# A minibinder for a Geminicoccaceae DUF4332 protein

The target is a DUF4332 domain-containing protein from Geminicoccaceae, and the sequence used here may be a single domain of it. The site is a short loop and the helix that follows, with arginine and lysine side chains alongside a hydrophobic patch.

Target sequence: MAQDPSRSDWPAWSLPISKLRGVPQTARVRLKSRRITNCGQLLAAAAVAERRQSLARATGIDPLVLEAVVRRADMSRVNGIGAVFGMMLEELDILDVGALARQDPARLHGSLRDYNRQERIARRSPTPEEVEDWVRQARALPQVVTCPEEEPSS

Starting binder, 66 residues: PTAREIYLANKAMELHKLRKEWIKEKGTYSFDEFIDSVEDRYTLDELLAFAALMEALYGPDPDKIQ

Folding the sequences together gives this model.
């Protein structure tokens, strides 16, 4: 089946924000008041770190909450991951398309399998072929989420 | 509590009752569709009070990405 082209043309990615894991209802109401109800709209408004900070101030959404939602919206452009495997990726600090694209598929598969065997989050671990496909998709997608420059700890 | 806090709590409870009726009528539930159905009748602050009540009672929605 052909991939939905709006995953690459990401302002047109129409997946509702309600399909994303862990989005507080108050955040959804605040975003909806700005006419932001799908992932493409959210990415257009907030994928760039400076714009995301402005939106957080304008809406009153906790910046950390908004960042997490934006990263989940970005990751949703990769077909076939699902909620449980997406949670496992987040536990491994693979939070967006850019992070996924940088992974070695064989190492990532091993890490996910080991994590699931320890934590027993999913009924099955992803197959090597599924993980390879996710990474291939991520490498083909434009990277759109940015992070603020990290400040020195001292 | 302040008069405003009482007012907003009453509105959140009113919306909670409407939500229960919506679910009974529709047989399914979507937070966004419910908000669509009532947003013309309520202010943003009233809708936020309702959303906070939903978070308190049920937590955030689960991830539904497939």
């Amino acid at each position: 089946m052909a991939q939905d082209p709006s995953r690459s043309d990401w302002p047109a990615w129409s997946l509702p924000i309600s399909k994303l894991r862990g989005v507080p209802q108050t955040a959804r109401v605040r975003l909806k008041s700005r006419r932001i109800t799908n992932c493409g709209q959210l990415l257009a408004a907030a994928a760039v770190a400076e714009r995301r900070q402005s939106l957080a101030r304008a809406t009153g959404i906790d910046p950390l909450v908004l960042e997490a939602v934006v990263r989940r919206a970005d990751m949703s452009r990769v077909n076939g991951i699902g909620a449980v495997f997406g949670m496992m990726l987040e536990e491994l600090d693979i939070l967006d398309v850019g992070a996924l694209a940088r992974q070695d598929p064989a190492r990532l598969h091993g890490s996910l399998r080991d994590y699931n065997r320890q934590e027993r989050i999913a009924r099955r671990s992803p197959t090597p072929e599924e993980v390879e496909d996710w990474v291939r998709q991520a490498r083909a997608l434009p990277q759109v989420v940015t992070c603020p420059e990290e400040e020195p700890s001292s | 509590p302040t008069a405003r806090e009482i007012y907003l709590a009453n509105k959140a409870m009113e919306l909670h009752k409407l939500r229960k009726e919506w679910i009974k009528e529709k047989g399914t539930y979507s937070f966004d569709e419910f908000i669509d159905s009532v947003e013309d009748r309520y202010t943003l602050d009233e809708l936020l009070a309702f959303a906070a009540l939903m978070e308190a009672l049920y937590g955030p929605d689960p991830d539904k990405i497939q």

All structures and outcomes here come from computer modelling, and none is measured.

At the start, the binder's second helix rests Phe31 and Ile35 on the target helix, while its Asp32 and Asp36 form salt bridges with target Arg28 and Lys32. The third helix contributes Leu44, Leu48, Ala51, Met54 and Glu55, and the tail that follows reaches target Gly22 and Gln25. Each trial mutates the best design so far, the incumbent, and is compared with it. Mutations always refer to the binder.

## Trial 1: Leu47→Phe

Leu47, in the third helix, only grazes target Val29. Our model suggests that Leu47→Phe hinders recognition of the target, so it is dropped.

The ring gets no better hold on Val29. Binder Glu39 gains a salt bridge to target Arg35 and binder Pro62 meets target Gln25, but binder Met54 and Glu55 lose packing against target Gln25 and Thr26, respectively. The extra bulk may shift how the helix sits.

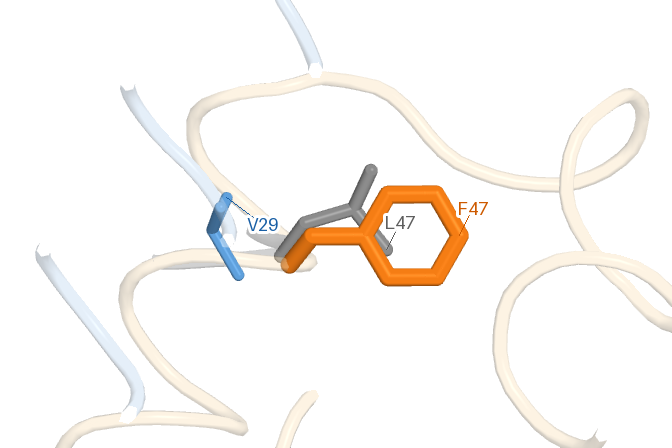
Leu47→Phe near target Val29, with the old side chain in gray, the new one in orange and target residues in blue. Dashes in these pictures mark polar contacts in a single prediction; a bond that most other predictions lack is treated as absent in the text.

## Trial 2: His16→Arg + Ser30→Phe

Neither His16, in the first helix, nor Ser30, in the loop before the second, touches the target consistently. The prediction flags this pair as a possible affinity loss, and the incumbent stays.

The new side chains also lack steady partners. Binder Pro60 moves from target Gly22 to Pro24, but the contacts offer no clear explanation.

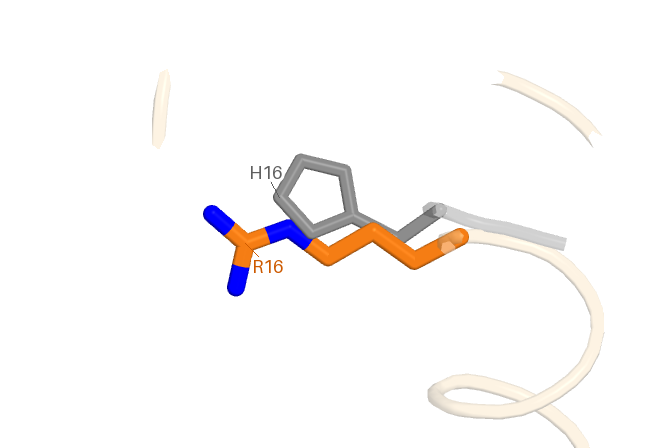
His16→Arg, with no target residue close enough to draw.

## Trial 3: Glu55→Met + Asp61→Met

Glu55, in the third helix, lies against target Pro24, Gln25 and Thr26, and hydrogen-bonds to the backbone of the latter two and to the Thr26 side chain. Asp61, in the tail, brushes target Gln25 and Arg28. Predicted binding heads sharply downward with the two methionines, and they are discarded.

The model can no longer place the binder reliably. A carboxylate suits the exposed backbone NH groups at the start of a helix, and methionine is a poor substitute, although either mutation could be responsible.

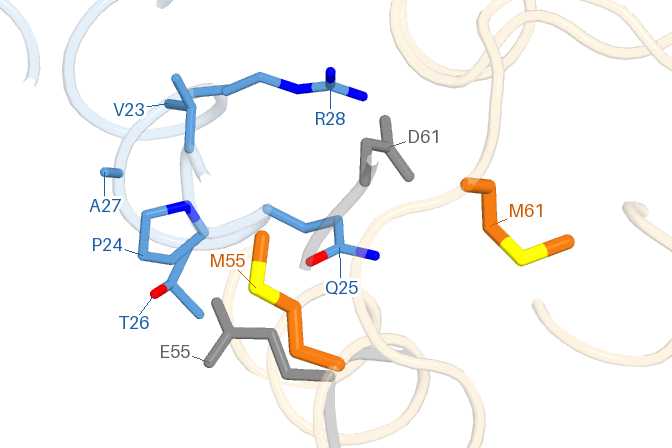
Glu55→Met + Asp61→Met, overlaid on the earlier design's pose, with target Val23 through Arg28.

## Trial 4: Ser30→Phe

Ser30, which has no lasting target contact, now changes alone. When Ser30→Phe enters the incumbent, predicted binding holds roughly steady, and the mutation is not adopted.

Phe30 finds no partner, though binder Asp61 gains a hydrogen bond to the target Gly22 backbone and binder Pro62 meets target Gln25. The loss in trial 2 therefore seems to involve Arg16, alone or in combination.

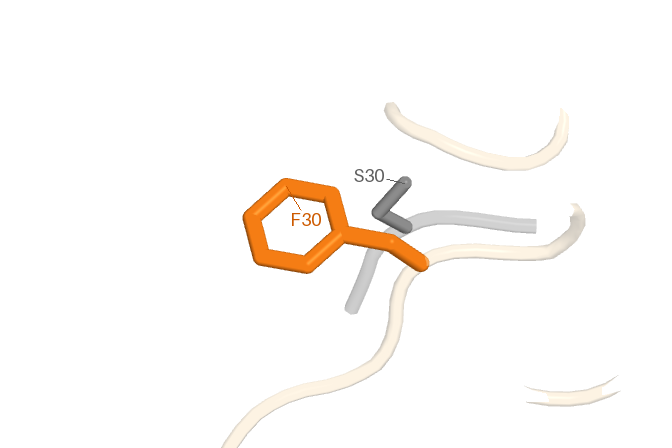
Ser30→Phe, with no target residue within drawing range.

## Trial 5: Glu55→Ser

This mutation shortens the side chain that hydrogen-bonds to target Gln25 and Thr26. With Glu55→Ser applied, contact with the target is expected to weaken greatly, so Glu55 stays.

No dependable binding arrangement emerges. Serine can form hydrogen bonds, but it probably lacks the reach and charge that this spot calls for.

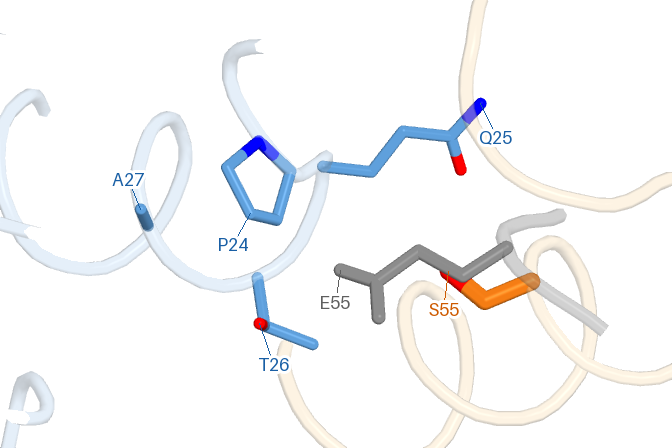
Glu55→Ser beside target Pro24, Gln25, Thr26 and Ala27.

## Trial 6: Asp32→Ser + Ile65→Tyr

Asp32 forms a salt bridge with target Arg28, while Ile65, near the tail's end, has no regular partner. Our model suggests that the pair severely hinders recognition, and it is set aside.

The binder's position becomes uncertain. Losing the charge opposite Arg28 is a plausible cause, but the tyrosine's effect cannot be separated from it.

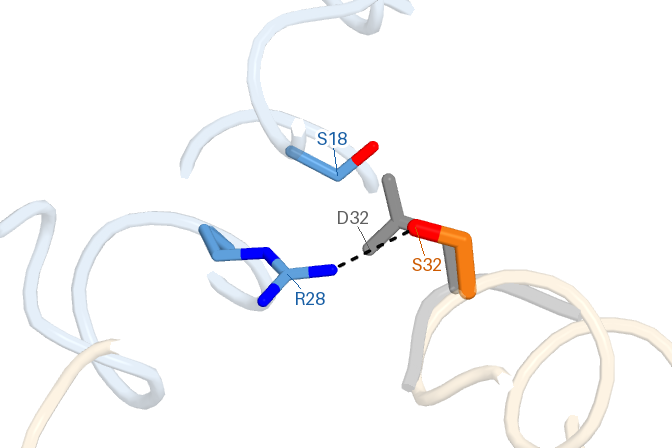
Asp32→Ser with target Ser18 and Arg28.

## Trial 7: Gly59→Leu + Lys64→Glu

Gly59 hydrogen-bonds through its backbone to target Gln25, and Lys64 makes no steady contact. The predicted verdict is that affinity probably changes little, and the incumbent stands.

Leu59 merely brushes Gln25, and Glu64 skims target Ser18 through Val23. Binder Met54 and Pro60 lose their packing on the target. An acid near this basic loop might offset those losses, but that is conjecture.

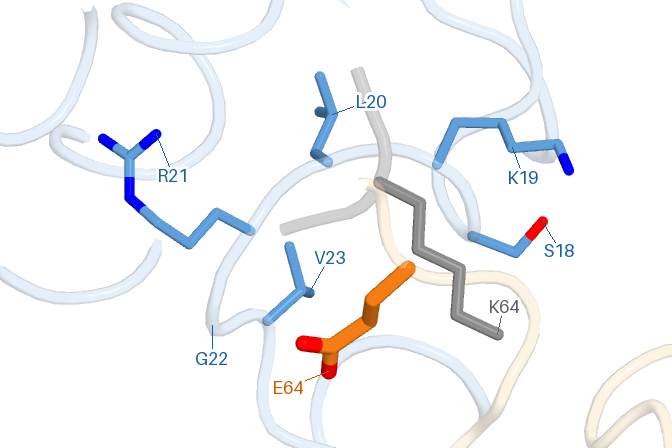
Lys64→Glu alongside target Ser18 through Val23.

## Trial 8: His16→Arg + Pro62→Gly

His16 has no steady target partner, and Pro62 lightly touches target Ser18, Leu20 and Gly22. Predicted binding moves strongly upward with this pair, and the variant becomes the incumbent.

Neither new residue holds on to the target. Instead, binder Asp32 now nestles against target Ser18 and Arg28, and binder Ile35 reaches target Val29, while binder Phe31 leaves Arg28. Replacing rigid proline with glycine may let the tail and second helix settle better. Neither mutation is tested alone, however, so the credit belongs to the pair.

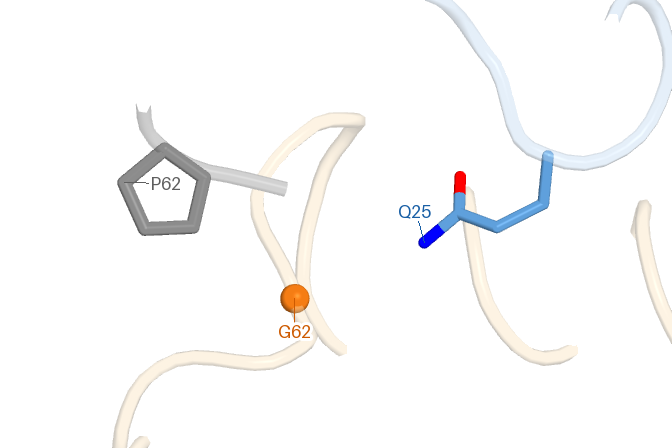
Pro62→Gly near target Gln25, with the old binder overlaid on the new pose.

## Trial 9: Glu39→Leu

In the new incumbent, Glu39 of the second helix forms a salt bridge with target Lys32. When leucine is introduced, modelled binding stays about level, and Glu39 is retained.

Leu39 hardly reaches Lys32, and binder Asp32 loses its packing against target Arg28. The Glu39 bridge seems dispensable, perhaps because binder Asp36 also pairs with that lysine.

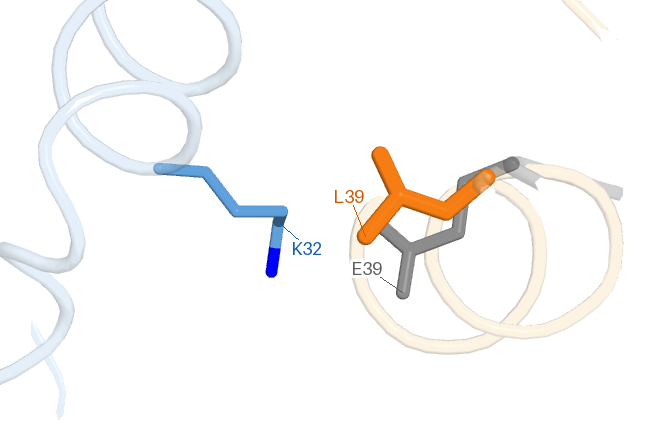
Glu39→Leu opposite target Lys32.

## Trial 10: Phe31→Tyr + Glu55→Trp

Phe31 rests on target Gln25 and Val29, and Glu55 makes its hydrogen bonds to Gln25 and Thr26. With both mutations, the model expects much weaker contact with the target, and neither is kept.

It finds no convincing placement for the binder. Tryptophan is bulky and cannot accept hydrogen bonds as a carboxylate does, which could be enough to explain the result. Tyr31 alone remains untested.

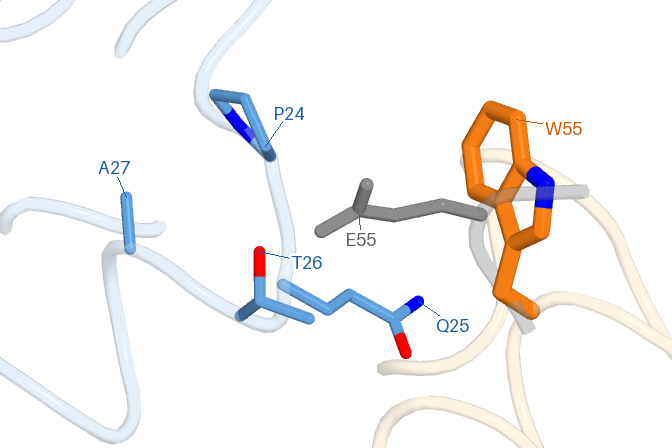
Glu55→Trp beside target Pro24 through Ala27.

## Trial 11: Asp63→Asn

Asp63, in the incumbent's tail, forms a salt bridge with target Arg28. Our model suggests that Asp63→Asn greatly impairs recognition, so the aspartate stays.

Asn63 only grazes target Ser18. Binder Asp61 gains a backbone hydrogen bond to Arg28, and binder Met54 slips off target Gln25. Asparagine is nearly the same shape as aspartate, which points to charge as the missing ingredient.

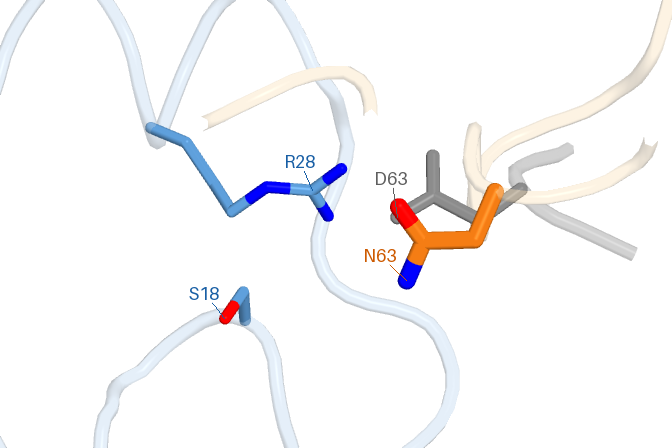
Asp63→Asn with target Ser18 and Arg28.

## Trial 12: Asp63→Leu

The same partner of target Arg28 now becomes hydrophobic. The prediction flags a possible large affinity loss, and the incumbent is unchanged.

Leu63 has no lasting contact with the target. That polar and nonpolar neutral replacements both fare poorly supports a role for the negative charge.

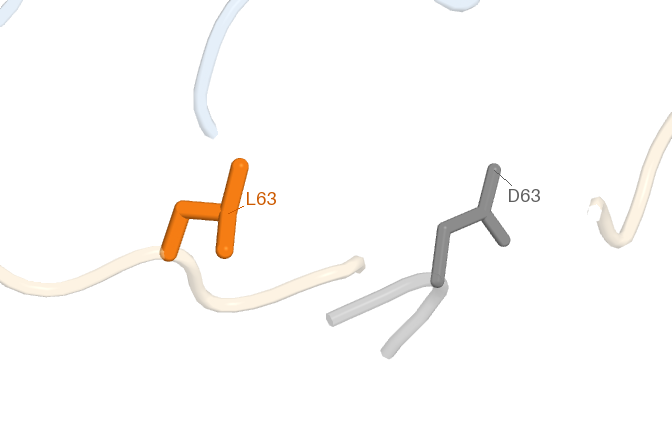
Asp63→Leu, with the old binder overlaid on the new pose and no target residue near enough to draw.

## Trial 13: Leu44→Glu + Glu55→Ser

Leu44 lies against target Ser33 at one end of the site, while Glu55 engages target Pro24, Gln25 and Thr26 toward the other. The predicted direction for binding is steeply downward, and the pair is rejected.

Glu44 keeps the packing and adds a hydrogen bond to Ser33, but Ser55 scarcely touches Gln25. Given trial 5, the serine is the likelier culprit, and the new bond evidently does not compensate.

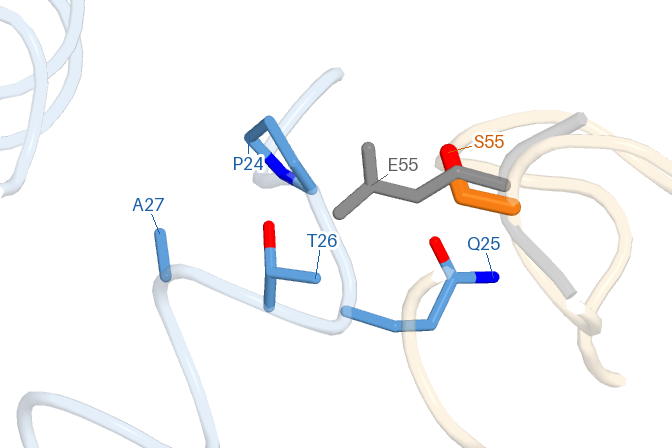
Glu55→Ser next to target Pro24 through Ala27.

## Trial 14: Gly59→Gln

Gly59, just past the third helix, offers a backbone hydrogen bond to target Gln25. When glutamine is introduced, predicted binding declines sharply, so Gly59 remains.

The model cannot settle on a complex. Glycine often permits a tight turn after a helix, but leucine was tolerated here in trial 7, alongside Glu64 and before Gly62 arrived. Any need for glycine may depend on the rest of the tail.

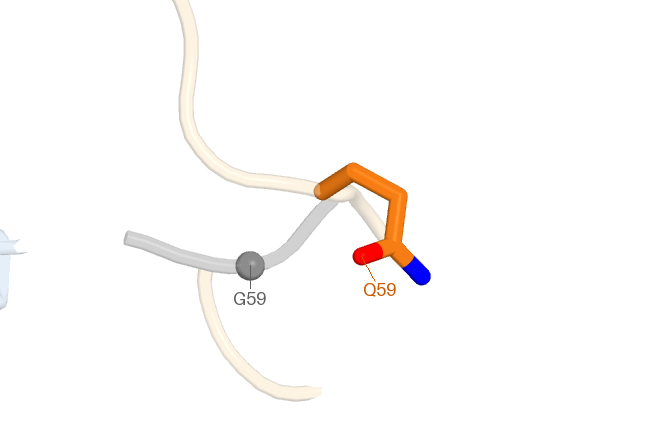
Gly59→Gln, overlaid on the earlier design's pose, with no target residue close enough to draw.

## Trial 15: Asp61→Asn

In the incumbent, Asp61 hydrogen-bonds to the backbone of target Gly22. With Asp61→Asn applied, contact with the target is expected to weaken markedly, and the mutation is dropped.

Asn61 loses that bond and only brushes target Gln25, while binder Asp32 loses its packing against target Ser18 and Arg28. The carboxylate, a stronger acceptor than an amide, may secure the tail and indirectly help seat the second helix.

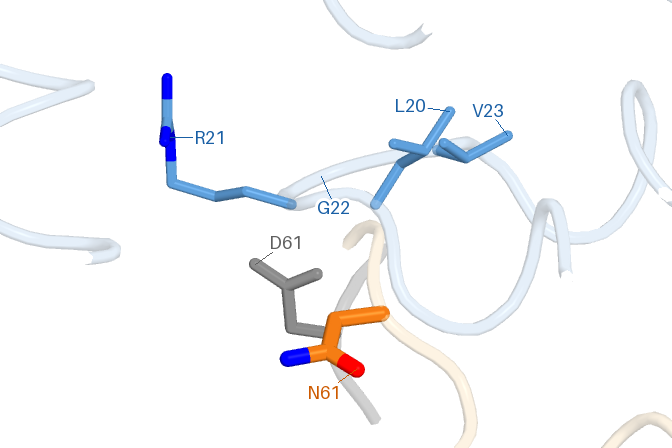
Asp61→Asn beside target Leu20, Arg21, Gly22 and Val23.

## Trial 16: Leu44→Asn + Asp61→Gln

Leu44 touches target Ser33, and Asp61 holds the target Gly22 backbone. Our model suggests that this pair strongly hinders recognition, leaving the incumbent in place.

Asn44 is only loosely in touch with target Val29 and Ser33, as is Gln61 with target Arg21 and Gly22. Binder Ile35 loses Val29, and binder Pro60 slides from Gly22 to target Pro24. The result fits a need for aspartate at 61, though Asn44 may also contribute.

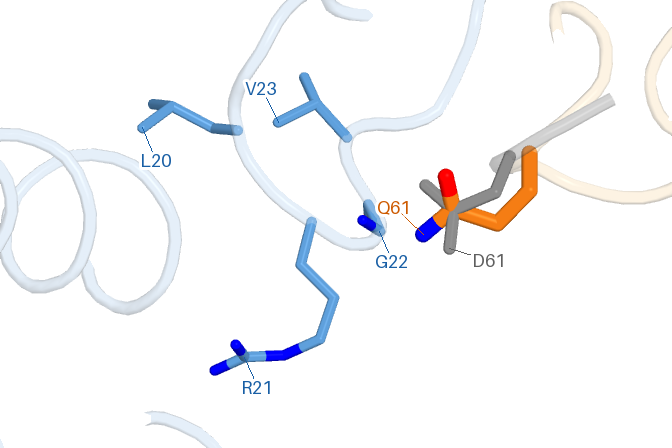
Asp61→Gln beside target Leu20 through Val23.

## Trial 17: Gly62→Leu

Gly62 sits between the tail's two aspartates and has no steady target contact. The prediction flags Gly62→Leu as a possible major affinity loss, so the glycine is kept.

No reliable bound structure results. Glycine may allow a backbone shape that presents both Asp61 and Asp63 to the target, one that leucine and the original proline adopt less readily.

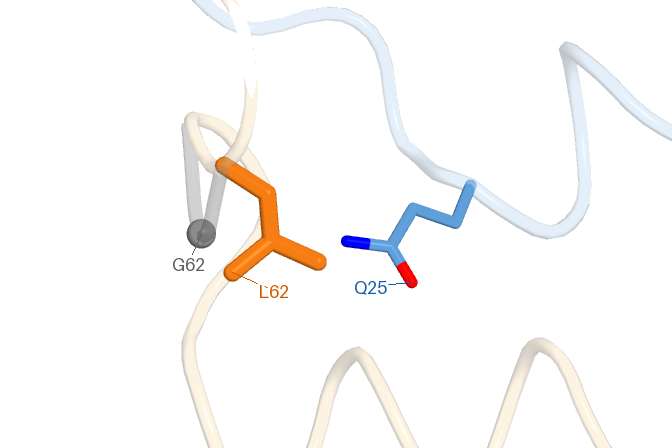
Gly62→Leu near target Gln25.

## Trial 18: Ser30→Phe

Ser30 still lacks a steady partner, and it now changes in a binder carrying Arg16 and Gly62. Predicted binding moves upward, and this variant becomes the incumbent.

Phe30 makes no consistent contact either, so the contacts do not explain the gain. The same mutation was about neutral in trial 4, suggesting that its value depends on the surrounding sequence.

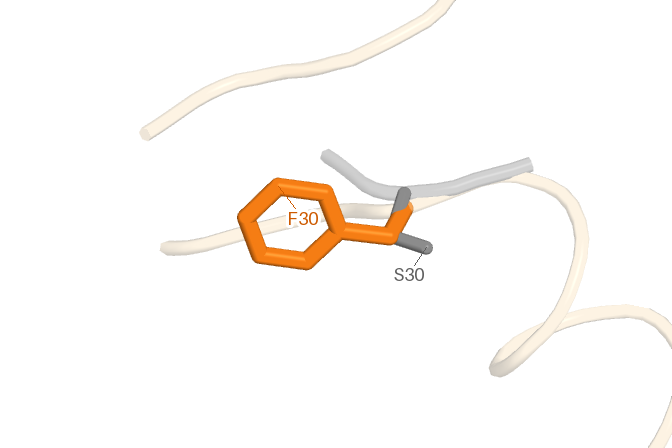
Ser30→Phe, with no target residue near enough to show.

## The final design

The best design carries His16→Arg + Ser30→Phe + Pro62→Gly. It is predicted to bind far better than the starting binder, with a confidently modelled interface, although none of the three new residues touches the target steadily.

Final sequence: PTAREIYLANKAMELRKLRKEWIKEKGTYFFDEFIDSVEDRYTLDELLAFAALMEALYGPDGDKIQ

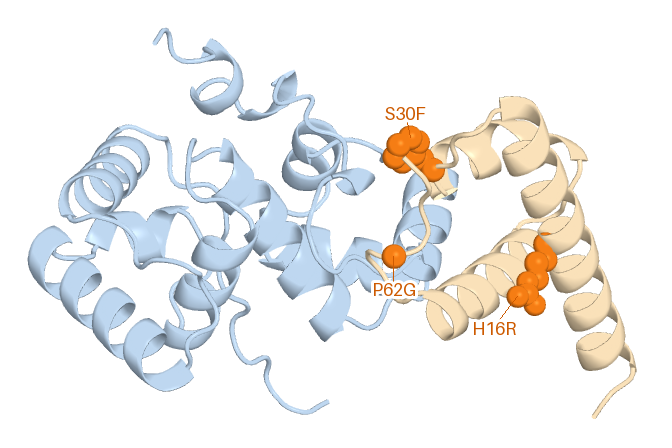
The final complex, with the target in pale blue, the binder in pale orange and the side chains that differ from the start as orange spheres.

## What this target wants from a binder

The predictions favor well-placed acidic side chains. Binder Glu55 hydrogen-bonds to target Gln25 and Thr26, and every variant replacing it fares far worse. Binder Asp61 holds the target Gly22 backbone. Binder Asp63 also resists neutral replacement, although its salt bridge to target Arg28 is not among the final model's main contacts. Binder Asp32 pairs with Arg28, with less direct evidence for its importance. Binder Asp36 and Glu39 pair with target Lys32, where Glu39 appears expendable.

Alongside these charges, the models keep the binder's nonpolar Phe31, Ile35, Leu44, Leu48 and Ala51 against the target helix from Gln25 to Ser33, though none is tested singly. They favor glycine at binder position 62 and, in that context, Gly59 and Phe30, with Arg16 carried along but unproven.

The predictions argue against neutralizing binder positions 55, 61 or 63, even with a similarly shaped amide at the latter two. They also disfavor phenylalanine at 47, glutamine at 59 and leucine at 62.